Minibinder mutations against a sigma-54 factor interaction domain

The target was a sigma-54 factor interaction domain-containing protein from Acidobacteriota.

Target sequence: MKHLLETISERRVDVERFRSSCRRLAASRLPVNLYSARAQAQRRAATLLHGLSGRASLWEELDGRQLADDERGDRASLLLGGATGGVALPIKHGIGLLAAAGTGTLFITNIEKLSPAAQRVLTRIVETGRYTPVGDPFPRPVACRIITVTQRPLVRLVPHFIVEWNLAQTLGSISLAAERVIEALKEEELLESHPSRFAVAS

Starting binder sequence: DDDEEDDIEFFKSLIIDLYYELFLELAEKLIKKAGKGAINLVKKMLKAFDKLKKKGKYKEIVKVISKLYKILKKAREKAKK

Backbone model:
């Protein structure tokens, strides 16, 4: 009985710590990896972090499959943007997803599908906090927050060389179960999105 | 900033067993690639991992894994030739 009560008490403290740390995480710019077997939970947890961030509402998505067969990095302008003029690169995305996300969120799905070249580009972006649009001489700060989603923690993809360790460390050093994030933050979202709900009850 | 550092260490503590499993899997692959010569190195690195875990020094654990990963990557590249 005494040992069980101590275990329950320690578990309750851990839950409270997780909730408070998760709320602070929502407001931070730290990269986060959210994992769940359920894609719906992955997205729900990501939108909770985004909605509670207190920053711009901008939301851009990168599906890693868009850069899967990009061994030369020719499609890097999707992420980085391209400078106008001089190069036969398509400028179909203009400013690129990093710039389009602004101070909001870049949400990355299927990160395991990124080519090795695309993984190196993304790793460098996160490590330096800067990116250089294709054909542009001047680096720019990464202003957006990067959230990645996977079925399992991003580090679990490293032993099979699907994802490089440096990428897993830059984007997955904080890896959280999506369901746990949802439980920690769902009530906070309700309070912020429906303040009239408390006025009606009073 | 101290709250952010504390939160990072807390979140890493929640997945420390995943880091341990990652270490063991990388170590197993290295032993398969490099043979008996890698066993003493892996044992030494495992002892370092265990000491750092008890002290809660997760940044240093990441450095141990990084070193093991680099060694394995080099061994894998040699095997391709």
């Amino acid at each position: 009985m005494k040992h069980l009560l101590e275990t329950i008490s320690e578990r309750r403290v851990d839950v409270e710590r997780f909730r408070s740390s998760c709320r602070r995480l929502a407001a931070s710019r730290l990269p986060v990896n959210l994992y769940s077997a359920r894609a719906q939970a992955q997205r729900r947890a990501a939108t909770l972090l985004h909605g509670l961030s207190g920053r711009a509402s901008l939301w851009e998505e990168l599906d890693g499959r868009q850069l899967a067969d990009d061994e030369r990095g020719d499609r890097a302008s999707l992420l980085l943007g391209g400078a106008t003029g001089g190069v036969a690169l398509p400028i179909k995305h203009g400013i690129g997803l990093l710039a389009a996300a602004g101070t909001g969120t870049l949400f990355i799905t299927n990160i395991e599908k990124l080519s090795p070249a695309a993984q190196r580009v993304l790793t460098r972006i996160v490590e330096t906090g800067r990116y250089t649009p294709v054909g542009d001489p001047f680096p720019r700060p990464v202003a957006c927050r990067i959230i990645t989603v996977t079925q399992r923690p991003l580090v679990r993809l490293v032993p099979h060389f699907i994802v490089e360790w440096n990428l897993a460390q830059t984007l997955g050093s904080i890896s959280l179960a999506a369901e746990r994030v949802i439980e920690a933050l769902k009530e906070e979202e309700l309070l912020e999105s429906h303040p009239s709900r408390f006025a009606v009850a009073s | 900033d101290d709250d952010e550092e504390d939160d990072i260490e807390f979140f890493k503590s929640l997945i420390i067993d995943l880091y341990y499993e990652l270490f063991l899997e990388l170590a197993e692959k290295l032993i398969k690639k490099a043979g008996k010569g890698a066993i003493n190195l892996v044992k030494k690195m495992l002892k370092a991992f265990d000491k750092l875990k008890k002290k809660g020094k997760y940044k240093e654990i990441v450095k141990v894994i990084s070193k093991l990963y680099k060694i394995l990557k080099k061994a894998r590249e040699k095997a391709k030739k």

All structures and binding effects described here were predicted by computation, not observed in experiments.

Step 1. Phe10Tyr. In the binder's first helix, Phe10 lay against target Arg17, Phe18 and Ser21. Predicted affinity following the mutation was maintained relative to the starting design, which remained the template. Tyrosine kept these contacts, and its hydroxyl formed a hydrogen bond to the backbone of target Phe18, apparently adding little to what the ring already supplied.

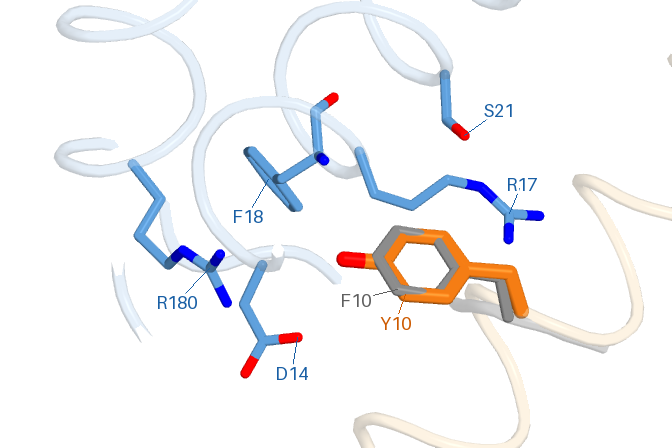
Phe10Tyr beside target Arg17, Phe18 and Ser21, with the old side chain gray, the new one orange and target residues blue. The close-ups each come from a single predicted structure, whose polar contacts are dashed; a bond that most other predictions lack is treated as absent in the text.

Step 2. Phe11Leu. The neighboring binder residue, Phe11, touched a largely hydrophobic patch of target Phe18, Ser21, Leu25, Ile174 and Leu176. Predicted affinity for the target improved, and this variant became the template. Leucine retained Phe18, Ser21 and Leu25, while binder Ile8 reached target Leu25 and binder Lys12 reached target Ile174. Binder Asp7 lost its hydrogen bond to target Ser21. The smaller aliphatic side chain may have let the helix settle more comfortably than the rigid ring did.

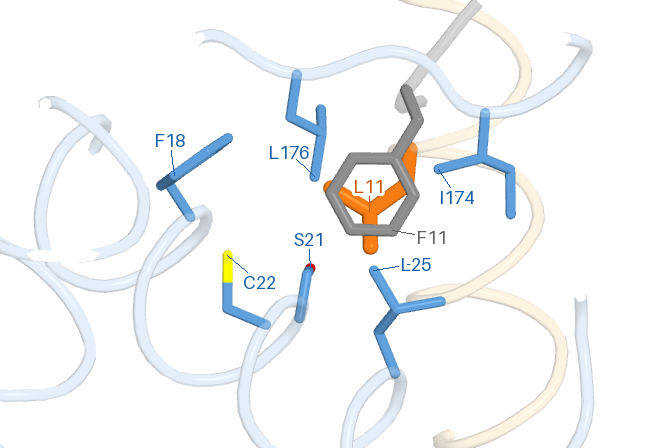
Phe11Leu among target Phe18, Ser21, Leu25, Ile174 and Leu176.

Step 3. Arg76Leu. Arg76, in the binder's third helix, rested against target Phe161. The mutation was predicted to leave the binder about as potent as the template and was not kept. Leucine also touched Phe161, suggesting that this contact did not need a positive charge.

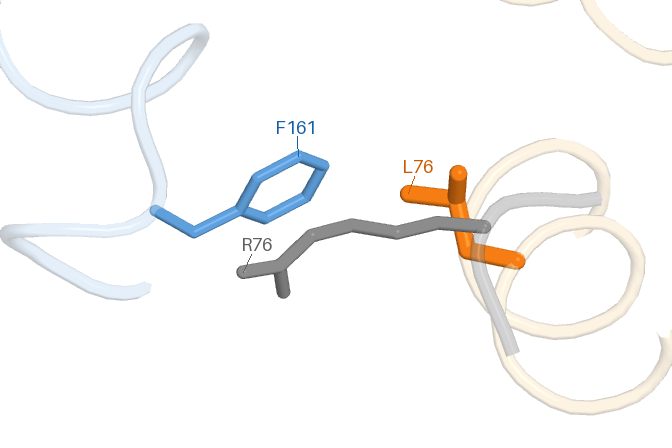
Arg76Leu next to target Phe161.

Step 4. Leu18Asp + Tyr58Val. Binder Leu18, in the first helix, touched target Pro153, while Tyr58, in the third, had no lasting contact with the target. The pair was favorable for predicted binding and was carried into the template. Asp18 stayed against Pro153 and formed a salt bridge with target Arg156, and Val58 remained off the interface. Charge pairing was a plausible source of the gain, but neither mutation was tested alone, and an indirect effect of Val58 could not be excluded.

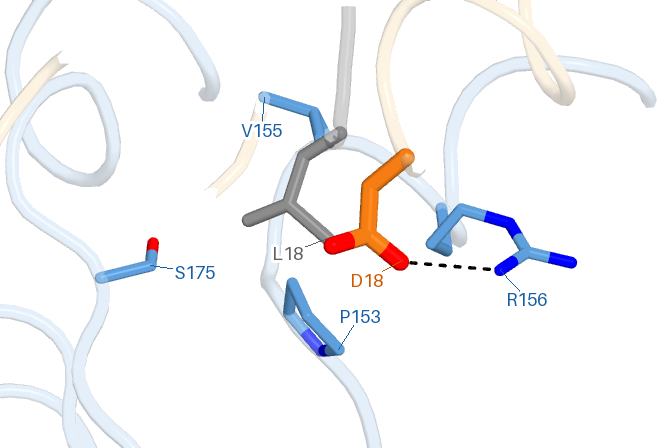
Leu18Asp near target Pro153, Val155 and Arg156.

Step 5. Asp18Phe + Glu21Tyr. Binder Asp18 touched target Pro153 and paired with target Arg156, which binder Glu21 also contacted. Modelled affinity decreased sharply against the template, and the pair was discarded. The variant could not be placed reliably on the target, so its contacts were unknown. Replacing acids beside an arginine with bulky rings may have both removed attraction and crowded the site.

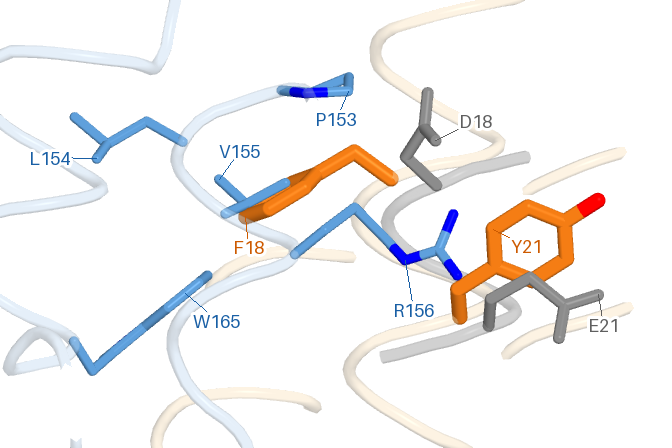
Asp18Phe + Glu21Tyr, laid onto the earlier design's pose, near target Pro153, Val155 and Arg156.

Step 6. Leu14Trp + Ile65Val. Binder Leu14 leaned on target Phe18, and Ile65, in the third helix, on target Trp165. Predicted affinity worsened greatly, so the template stood. Both new residues kept those partners, and Trp14 also reached target Arg180. However, binder Asp18 lost its salt bridge to target Arg156, and binder Tyr19 lost contact with Trp165. The large indole may have displaced the first helix, although the shorter valine could also have contributed.

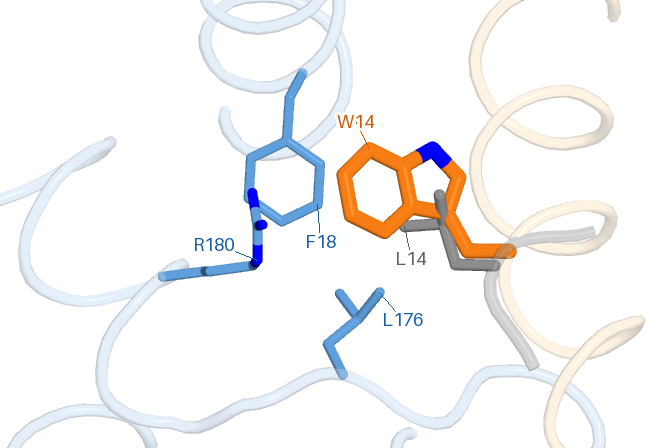
Leu14Trp beside target Phe18, Leu176 and Arg180.

Step 7. Ile15Met + Ser66Thr. Binder Ile15 touched target Val155 and Ser175, and binder Ser66 was hydrogen-bonded to target Trp165. The pair was expected to leave potency roughly equal to the template's and was set aside. Methionine extended to target Ser173, and threonine kept the hydrogen bond while also nestling against Trp165. Binder Leu11 lost contact with target Leu176, so gains and losses may have balanced.

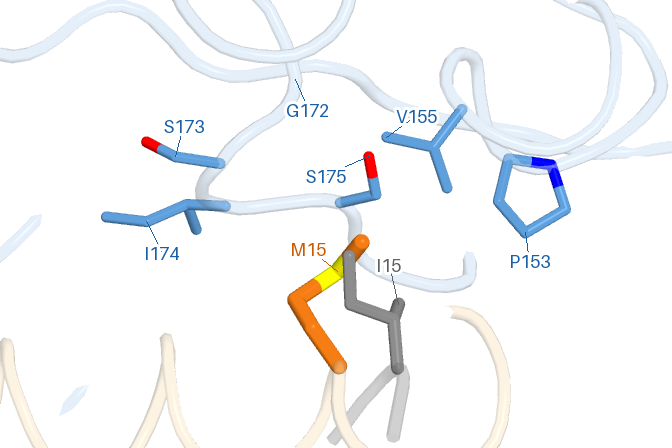
Ile15Met near target Val155, Ser173 and Ser175.

Step 8. Ser66Thr. The binder's hydrogen-bond partner for target Trp165 was now changed alone. The mutation was neutral for predicted binding and was not adopted. Threonine again preserved the bond and lay against the indole, so its extra methyl group seemed to fit without adding much.

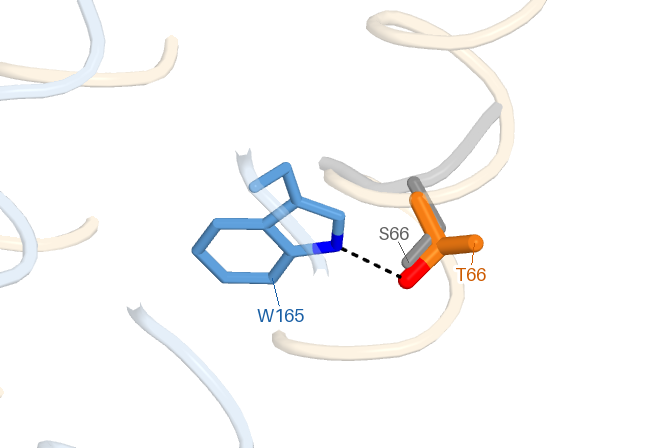
Ser66Thr next to target Trp165.

Step 9. Ile15Met + Lys73Met. Binder Ile15 sat against target Val155 and Ser175, and Lys73, in the third helix, against target Phe161. Computed affinity was maintained, and the template did not change. Each methionine kept the same partners, probably because it offered a similar nonpolar surface. Binder Tyr69 lost its contact with Phe161 and its hydrogen bond to target Glu164 at no evident net cost.

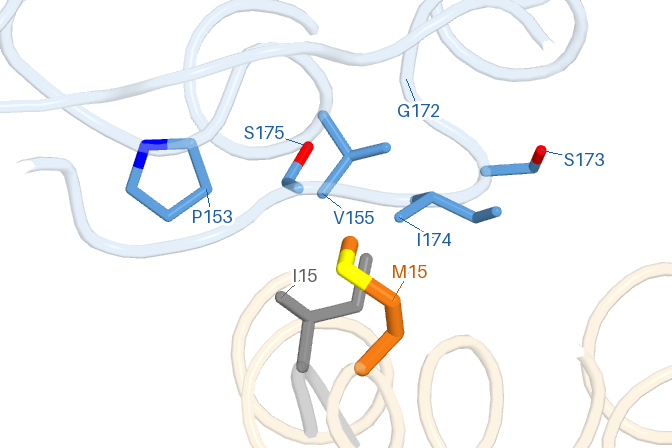
Ile15Met near target Val155 and Ser175.

Step 10. Phe10Tyr. This mutation was repeated on the current template, where binder Phe10 touched target Arg17 and Phe18. Predicted affinity held steady, and phenylalanine was retained. Tyrosine added contact with target Ser21, but the backbone hydrogen bond of step 1 did not appear. Either ring seemed to serve.

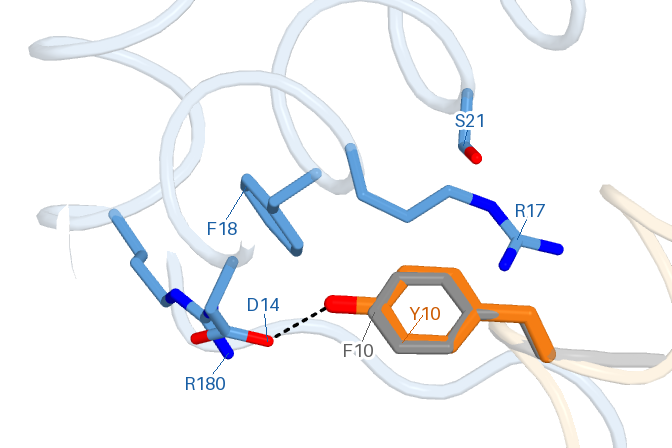
Phe10Tyr beside target Arg17, Phe18 and Ser21.

Step 11. Leu11His + Arg76Trp. Binder Leu11 now contacted target Phe18, Ser21, Leu25 and Leu176, while binder Arg76 touched target Phe161. The pair was predicted to render the binder less potent than the template and was dropped. Histidine kept the leucine's partners, reached target Ile174 and hydrogen-bonded to Ser21. Tryptophan stayed on Phe161, and binder Tyr69 lost its bond to target Glu164. Burying a polar ring among hydrophobic residues may have cost more than the new bond repaid, though the effect of Trp76 was not separated.

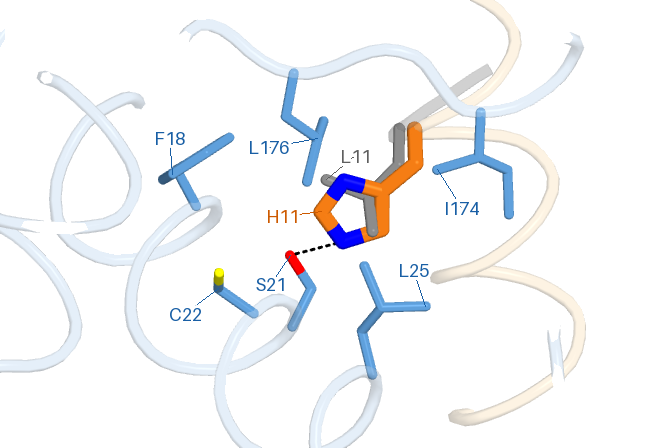
Leu11His among target Phe18, Ser21, Leu25, Ile174 and Leu176.

Step 12. Glu4Leu. Near the binder's N-terminus, Glu4 lay along target Arg24. The mutation was neutral for modelled binding and was left out. Leucine touched Arg24 and also target Ser28. Glu4 had formed no salt bridge, which may explain why its charge was dispensable.

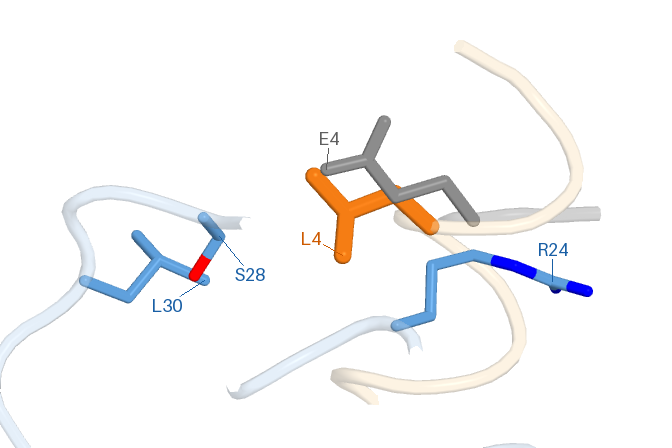
Glu4Leu near target Arg24, Ser28 and Leu30.

Step 13. Asp18His + Leu72Phe. Binder Asp18 contacted target Pro153 and Arg156, and binder Leu72 touched target Phe161. Predicted affinity decreased relative to the template, which was retained. Histidine kept Pro153 but lost Arg156 and the salt bridge, while Phe72 remained against Phe161. The loss of charge pairing was a likely cause, consistent with steps 4 to 6, although Phe72 may have played a part.

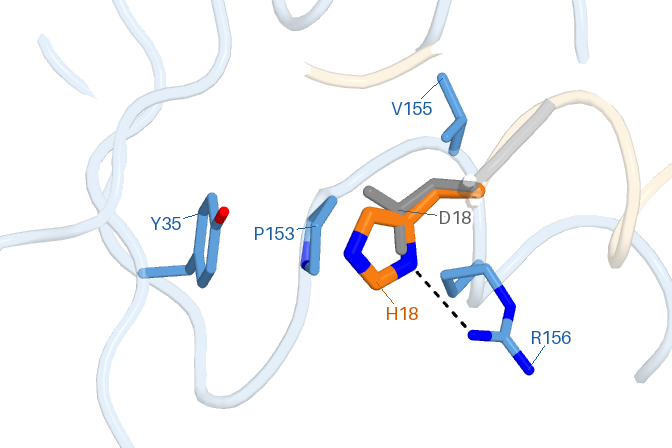
Asp18His near target Pro153, Val155 and Arg156.

Step 14. Asp2Pro + Glu25Lys. Binder Asp2 had no persistent target contact, whereas binder Glu25 formed a salt bridge with target Arg156 and touched target Pro159. Computed affinity was essentially unchanged, and neither mutation was kept. Pro2 stayed clear of the target, and Lys25 retained Pro159 but lost the salt bridge. That bridge appeared expendable, perhaps because binder Asp18 still paired with the arginine.

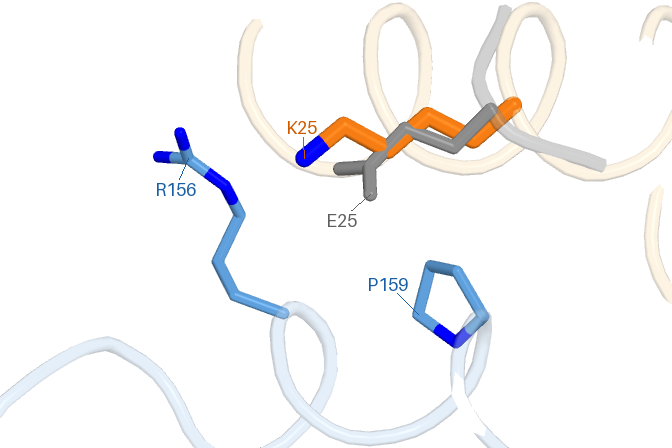
Glu25Lys beside target Arg156 and Pro159.

Step 15. Asp2Pro. Binder Asp2, at the start of the first helix and off the interface, was changed alone. The variant was predicted to be about as potent as the template and did not replace it. Proline likewise made no lasting target contact, and a helix can usually accommodate it in the first turn.

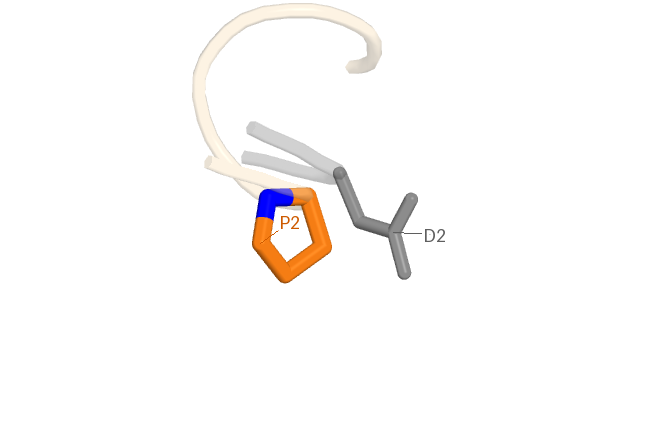
Asp2Pro, with no target residue close enough to be drawn.

The best design overall was the template from step 4, carrying Phe11Leu + Leu18Asp + Tyr58Val. Its predicted binding was far better than that of the starting design, and its interface was modelled with confidence.

Final binder sequence: DDDEEDDIEFLKSLIIDDYYELFLELAEKLIKKAGKGAINLVKKMLKAFDKLKKKGKVKEIVKVISKLYKILKKAREKAKK

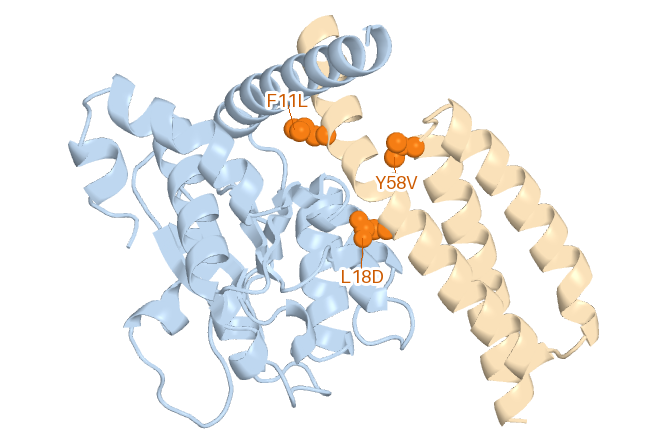
The final complex, with the target pale blue, the binder pale orange and the mutated side chains as orange spheres.

The predictions favored a first helix with nonpolar side chains along target Phe18 and Leu25: phenylalanine or tyrosine at binder position 10, and leucine at 11 and 14. They also favored aspartate at binder position 18, facing target Arg156, though that evidence came from paired mutations. Binder Asp7, paired with target Arg17 and Arg24, and binder Tyr19, Leu22 and Tyr69, gathered around target Trp165, also carried the interface but were never varied.

In the third helix, serine or threonine at binder position 66 supplied the hydrogen bond to target Trp165, and the contacts with target Phe161 tolerated methionine at 73 or leucine at 76. The predictions argued against phenylalanine at binder position 11 and, from paired mutations only, against histidine there, tryptophan at 14, and rings in place of the acids at 18 and 21.